# Nanobody mutations at the interface with ribosome-binding factor A

The target was bacterial ribosome-binding factor A: MRRVDEAVRQVIGDAVAGDLKDPRVGFVTVTDVRTSADLRQSRVYVSVLGRSGRPSNQAERETTLEGLRSAHGFLQGRLAGELRLKRTPTLEFLYDETTDRALRVDELIAQEEPS

The starting nanobody, numbered sequentially along its chain, was: QVQLVESGGGLVQPGGSLRLSCAASGFTSGGIYIFYMGWFRQAPGQGLEAVAAIKLKSGYTFYADSVKGRFTISRDNSKNTLYLQMNSLRAEDTAVYYCAAATSYGGGPYIGHNYWGQGTLVTVSS

Predicted structure:
């Protein structure tokens, strides 16, 4: 994980977990961050928990992305406080289509047990 | 060592109640930041379903539509313990219930670098 990508992931993840008060932004996880080589833009991929307890539907995704985009200044301000770059990247929020698939929990437990 | 340990499962009649507990340990000493905790379930032959979750910083809660009004998630901050109170249980609630802590920015409540307990079986049968 690149250091800038990890910092963006941490800051945005923390903000969506607690500090962001827009009701359109419910249970959201940052799944990937891809920052451009010139550090001017970060693409932030997210997953969204659907009301069924299963993958979100299209409307839920769009509502969440709208909330994140409307909070761009707040989120970028938090990021500027953490990064010591000449310029804070602009943020582009995208839905992570790869997170919609159910997985077997025993496979996940095997992956998550550190030595 | 980071651990989540579930307890409170068992056999219960339809309409009955159970309270699940999840004891979390090792996260603070490991420097591991948790965004969410939650309960997931998996019946035989079924996919994983998120049942309830709580944002640790804000206290905001989520419930799947199938359990809303019957289940309550709560947390005892002083004991690092997450609870799931399950009331008005139905046969459809039969599953292995897992506690999970979402510390990864990947995968969300379904996938990714979550810490998981070993599961506790809840059987709702007459």
């Amino acid at each position: 994980m690149r250091r800038v990508d990890e910092a963006v992931r941490q800051v945005i993840g923390d903000a969506v977990a607690g500090d962001l008060k827009d009701p359109r932004v419910g249970f959201v996880t940052v799944t990937d961050v891809r920052t451009s080589a010139d550090l001017r833009q970060s693409r932030v991929y997210v997953s969204v928990l659907g009301r069924s307890g299963r993958p979100s539907n299209q409307a839920e995704r769009e509502t969440t992305l709208e909330g994140l985009r409307s909070a761009h200044g707040f989120l970028q301000g938090r990021l500027a406080g953490e990064l010591r770059l000449k310029r804070t990247p602009t943020l582009e929020f995208l839905y992570d289509e790869t997170t919609d698939r159910a997985l077997r929990v025993d496979e996940l437990i095997a992956q998550e047990e550190p030595s | 060592q980071v651990q989540l340990v579930e307890s409170g499962g068992g056999l219960v009649q339809p309409g009955g109640s159970l309270r699940l507990s999840c004891a979390a340990s090792g996260f603070t000493s490991g420097g591991i930041y948790i965004f969410y905790m939650g309960w997931f379930r998996q019946a035989p032959g079924q996919g994983l379903e998120a049942v309830a979750a709580i944002k640790l910083k804000s206290g905001y809660t989520f419930y799947a539509d199938s359990v809303k009004g019957r289940f309550t998630i709560s947390r005892d901050n002083s004991k690092n313990t997450l609870y799931l109170q399950m009331n008005s249980l139905r046969a459809e609630d039969t599953a292995v219930y897992y506690c999970a802590a979402a510390t990864s920015y990947g995968g969300g409540p379904y996938i990714g670098h979550n810490y998981w307990g070993q599961g506790t079986l809840v059987t709702v049968s007459s």

Every structure and binding outcome here came from computation, not from experiment.

## The three CDR loops

The first step changed the nanobody's Tyr36 to Met in CDR1, and predicted binding was reduced. A flexible thioether replaced an aromatic ring, but neither design could be placed reliably on the target, so no contact explained the loss.

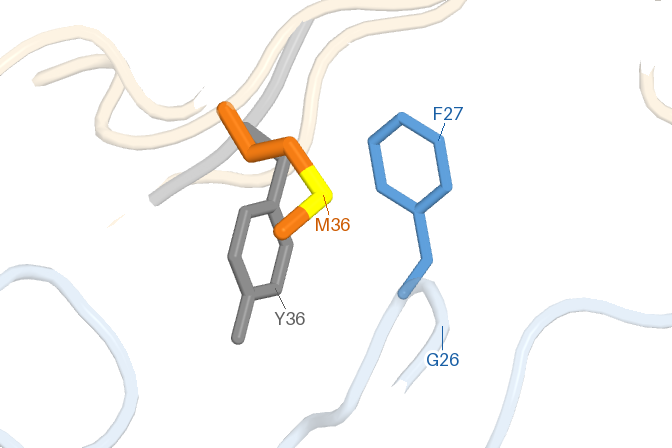
Tyr36 to Met is shown near target Gly26 and Phe27, with the old side chain gray, the new one orange and target residues blue. Here and below, any dashes link polar atoms that lie close in one sampled model; only those that persist from model to model count as bonds in the text.

Step 2 combined Tyr105 to Asp with Gly112 to Lys in CDR3, and the variant ranked lower. The loop acquired two charges and lost a flexible glycine. The binding mode remained uncertain, and the two effects could not be separated.

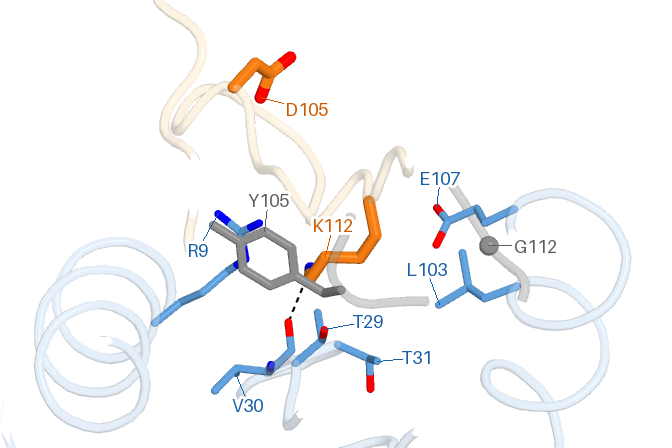
Tyr105 to Asp and Gly112 to Lys appear with target Arg9, Thr29, Thr31 and Leu103.

In step 3, Ser104 to Ala and Pro109 to Glu were made together in CDR3, and predicted affinity fell. The pair removed a hydroxyl and exchanged a rigid ring for an acid, again without a dependable structure to interpret.

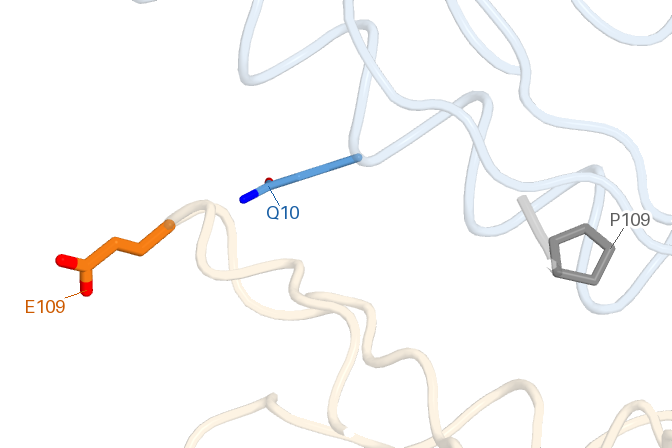
Pro109 to Glu is shown with target Gln10.

Step 4 paired Lys57 to Asn in CDR2 with Gly106 to Gln in CDR3, giving a variant predicted to bind more weakly. Losing a positive charge or backbone freedom might have mattered, but the models were too uncertain to say.

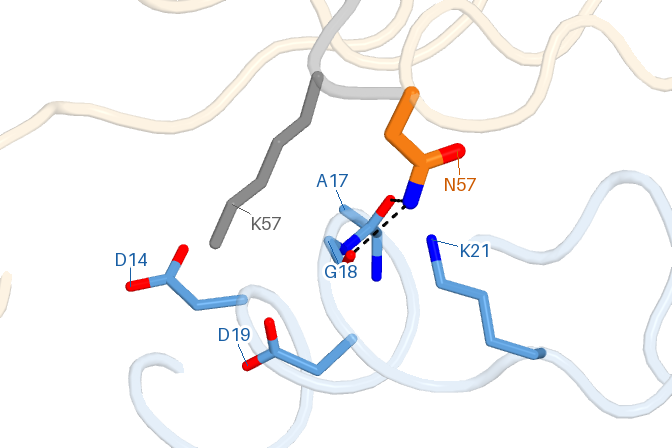
Lys57 to Asn appears with target Asp14, Ala17, Gly18, Asp19 and Lys21.

Pro109 to Asn, made alone in step 5, ranked lower. This polar substitution also left the nanobody's placement unresolved, and the starting sequence remained the parent, the design on which the next mutation was made.

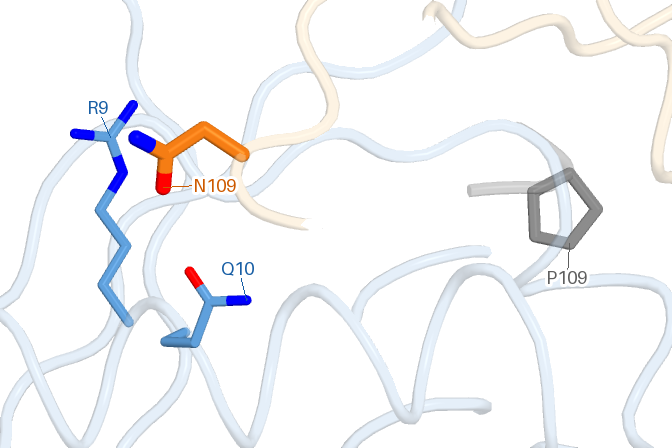
Pro109 to Asn is shown with target Arg9 and Gln10.

Step 6 changed Tyr105 to Arg, and predicted binding was improved. The complex could now be modelled with confidence, yet the arginine held no consistent contact with the target. Its benefit was therefore possibly indirect, through loop shape or overall charge. This variant became the parent.

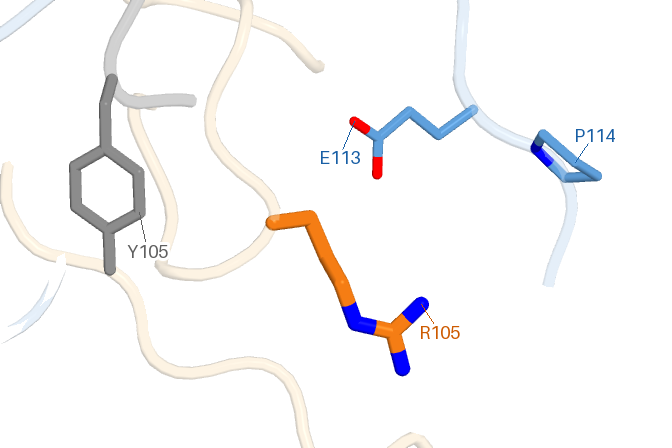
Tyr105 to Arg appears with target Glu113 and Pro114.

## The target's Phe27 patch and the middle of CDR3

Step 7 introduced Ile54 to Glu and Phe62 to Gly in CDR2, and predicted affinity fell sharply. In the parent, Ile54 had only grazed target Phe27, whereas Phe62 had rested against target Phe27, Leu49 and Gly50. The variant had no reliable binding mode. Removing an aromatic ring from this hydrophobic patch was a plausible cause, although the new charge could also have contributed.

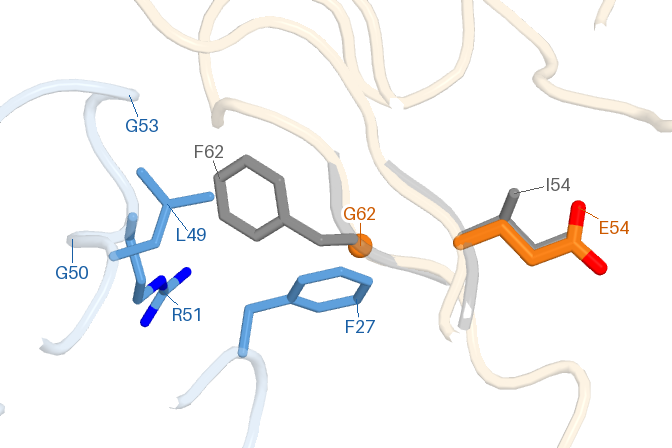
Ile54 to Glu and Phe62 to Gly are shown with target Phe27, Leu49 and Gly50.

With Pro109 to Gly in step 8, predicted affinity rose. Both residues only brushed the target around Thr99 and Leu103, and the larger changes lay elsewhere. Nanobody Gly107 gained a backbone hydrogen bond with target Thr31, and Phe62 traded target Gly50 for Arg51 and Gly53. Nanobody Glu49 lost its packing against target Gly53, and Asp65 its backbone bond with target Arg51. Glycine may have allowed a loop conformation less accessible to proline or asparagine, and it was carried forward.

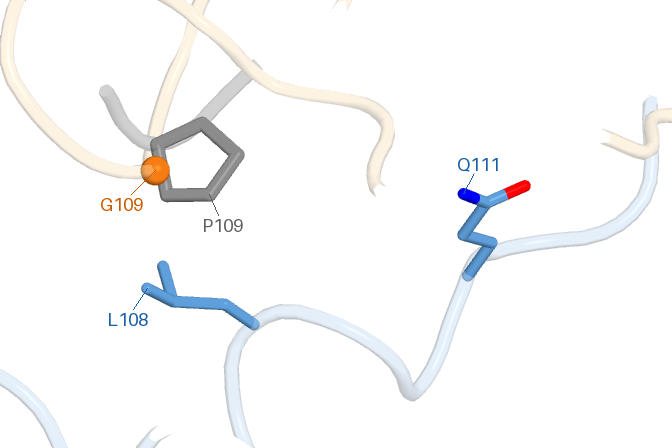
Pro109 to Gly appears with target Leu108 and Gln111.

Step 9 changed Tyr36 to Gln, and the variant ranked far lower. The tyrosine had lain against target Phe27 and Val28 and hydrogen-bonded to the Val28 backbone. Glutamine presumably could not reproduce that combination of packing and reach, and no trustworthy placement remained.

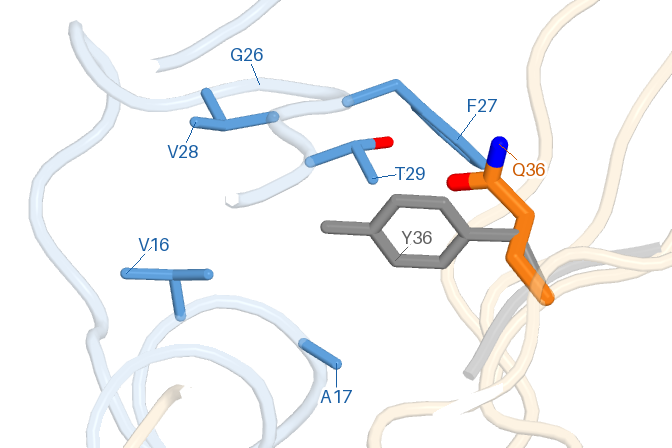
Tyr36 to Gln is shown with target Phe27, Val28 and Thr29.

Step 10 combined Thr61 to Ser in CDR2 with the reversion Gly109 to Pro, and predicted binding was reduced. Thr61 had lightly touched target Phe27, and Gly109 target Thr99, Leu103 and Leu108, but neither replacement kept a stable contact. The nanobody shifted, recovering the contacts lost in step 8 while giving up others, including the Gly107 bond to target Thr31 and the packing of Tyr110 against target Arg101. This fitted a role for glycine in shaping the loop, though the serine's share was unknown.

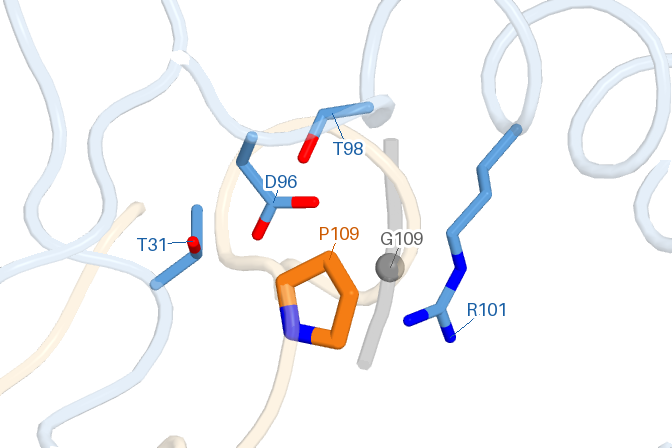
Gly109 to Pro appears with target Thr31, Asp96, Thr98 and Arg101.

## CDR1 and CDR2 along the target's Val28 strand

In step 11, Tyr36 to Ile gave a much lower predicted affinity. The tyrosine's contacts with target Phe27 and Val28 gave way to an unresolved binding mode. Isoleucine is branched and has no polar group, which suggested that hydrophobicity alone was insufficient here, in keeping with the earlier methionine result.

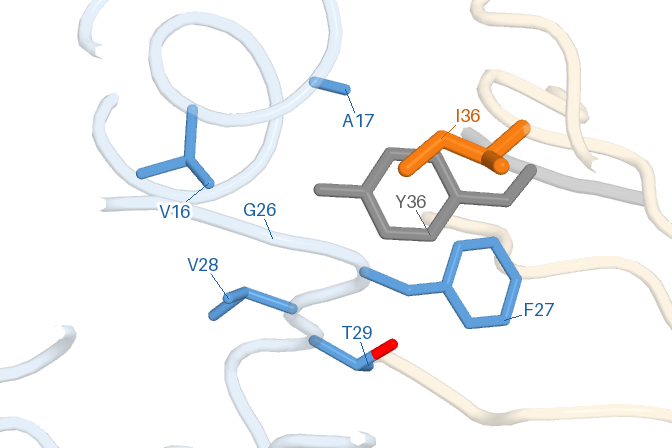
Tyr36 to Ile is shown with target Phe27, Val28 and Thr29.

Step 12 paired Tyr36 to Asp with Tyr60 to Leu in CDR2, and the variant was predicted to bind more tightly. Asp36 still packed against target Phe27, but left Val28 and hydrogen-bonded to target Thr29. Leu60 only skimmed Phe27, where Tyr60 had made fuller contact. Nanobody Tyr33 and Ser58 gained hydrogen bonds to target Asp14 and the Ala17 backbone, respectively, while Lys55 lost one to the backbone of target Gly26.

Both mutations entered the parent. A short carboxylate may have fitted where Met, Gln and Ile had not, but Asp36 was never tested without Leu60, so the gain belonged to the pair.

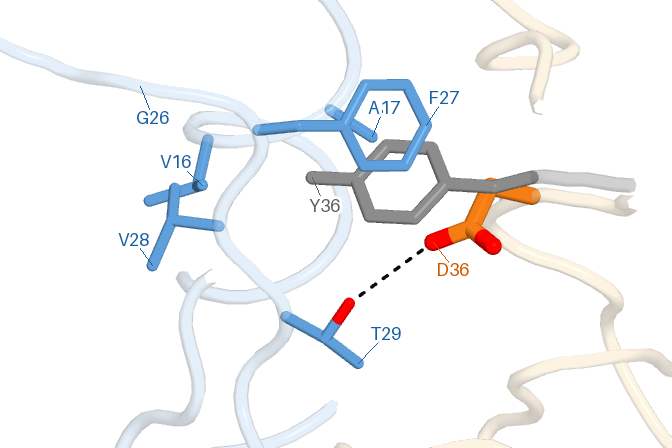
Tyr36 to Asp appears with target Phe27, Val28 and Thr29.

Step 13 changed Lys55 to Met in CDR2, and predicted binding was greatly reduced. The lysine had stretched across target Ala17 and Phe27 and donated a hydrogen bond to the backbone of target Val28. With methionine, the complex could no longer be modelled reliably. Because methionine offers a similar nonpolar stem, the missing amino group was the likely cause.

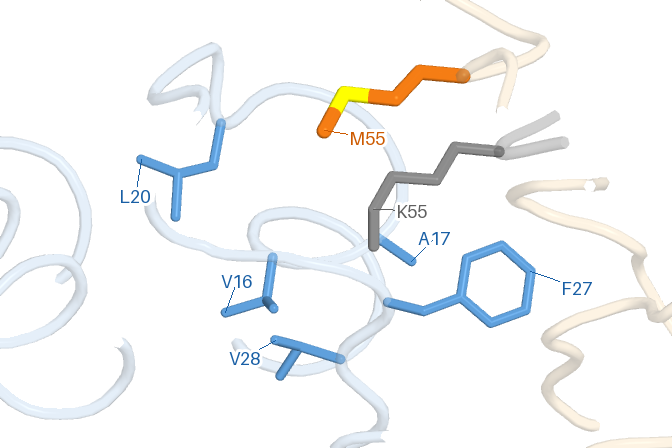
Lys55 to Met is shown with target Ala17, Phe27 and Val28.

## CDR3 and CDR2 around the target's Leu49

Step 14 made Arg105 to Lys and His113 to Phe in CDR3, and predicted affinity was higher. Position 105 stayed positive and only marginally in touch with target Arg9. His113 had scarcely reached target Thr29, whereas Phe113 settled against target Leu49.

Elsewhere, the backbones of nanobody Gly106 and Ile111 gained hydrogen bonds to target Arg9 and Thr29, respectively, and Ile111 met target Ser47. Bonds from nanobody Asp36, Gly109 and Gly112 to target Thr29, Gln111 and Thr99 were lost. Better hydrophobic packing was a reasonable explanation, although neither mutation was isolated. Both were retained.

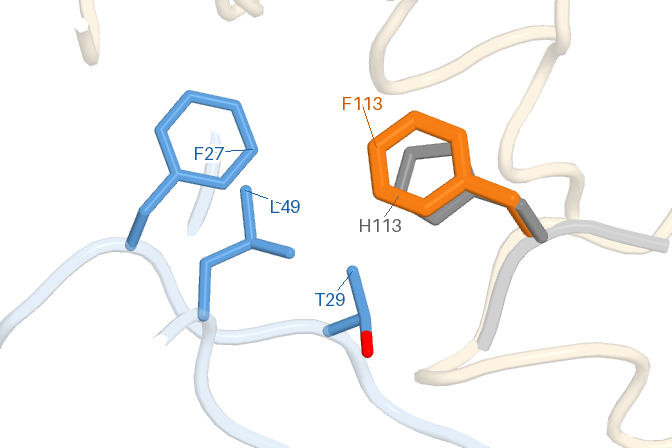
His113 to Phe appears with target Phe27, Thr29 and Leu49.

In step 15, Phe62 to Asp and Tyr110 to Asn together ranked far lower. Phe62 had covered target Phe27, Leu49 and Gly50, while Tyr110 in CDR3 had nestled against target Pro55, Asp100, Arg101 and Ala102. The variant had no dependable placement, probably because small polar groups could not replace so much packing surface.

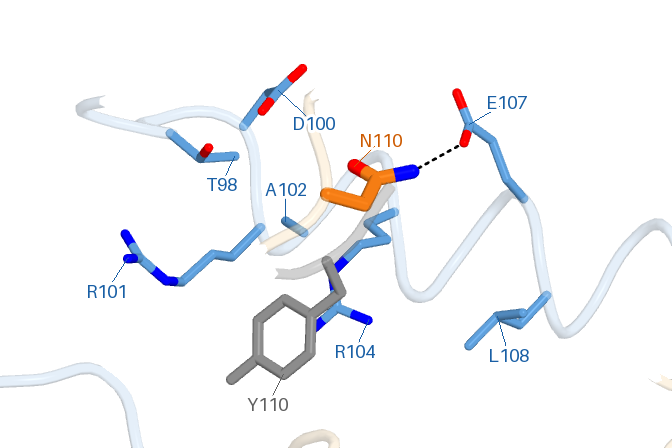
Tyr110 to Asn is shown with target Asp100, Arg101 and Ala102.

Step 16 changed Phe62 to Val alone, and predicted affinity fell. Valine kept contact with target Phe27 but not Leu49 or Gly50, and nanobody Asp65 lost its hold on target Arg51. New packing by nanobody Ala50, Ile111 and Phe113 evidently did not compensate. The position seemed to need the reach of a large side chain as well as hydrophobicity.

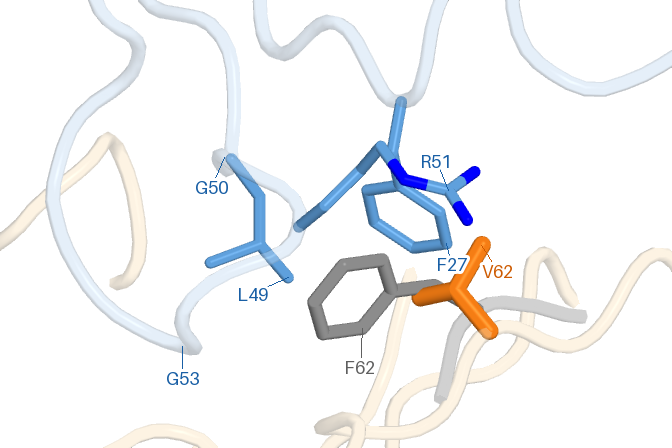
Phe62 to Val appears with target Phe27, Leu49, Gly50 and Arg51.

## The whole interface

The best design, from step 14, ranked far higher than the start and had a confidently predicted interface. It carried Tyr36 to Asp, Tyr60 to Leu, Tyr105 to Lys, Pro109 to Gly and His113 to Phe.

Its sequence was: QVQLVESGGGLVQPGGSLRLSCAASGFTSGGIYIFDMGWFRQAPGQGLEAVAAIKLKSGLTFYADSVKGRFTISRDNSKNTLYLQMNSLRAEDTAVYYCAAATSKGGGGYIGFNYWGQGTLVTVSS

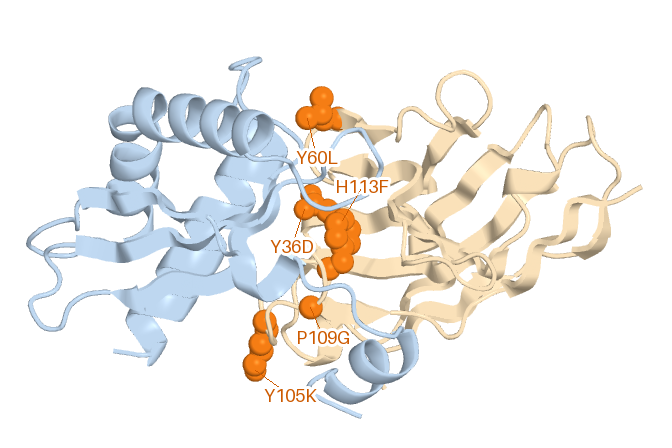
The final complex is shown with the target pale blue, the nanobody pale orange and side chains that differ from the start as orange spheres.

The predictions favored aromatic cover for the target's hydrophobic Phe27 and Leu49 patch, most clearly from nanobody Phe62, with Phe113 joining it at Leu49. They also favored Lys55, which combined packing with a hydrogen bond to the target's Val28 backbone. Nanobody Tyr110 lay against the target's Asp100 to Ala102 segment, Phe35 rested on the target helix from Gln10 to Ala17, and Lys57 formed salt bridges with target Asp14 and Asp19 despite the nearby positive charge of target Arg78. None of these three was tested alone.

In CDR3, the preferred designs had a positive residue at 105 and glycine at 109, although neither made much direct contact. Position 36 accepted Tyr, or Asp alongside Leu60. The changes to avoid, according to the predictions, were Met, Gln or Ile at 36, loss of the amino group at 55, and smaller replacements for Phe62, alone or together with Tyr110.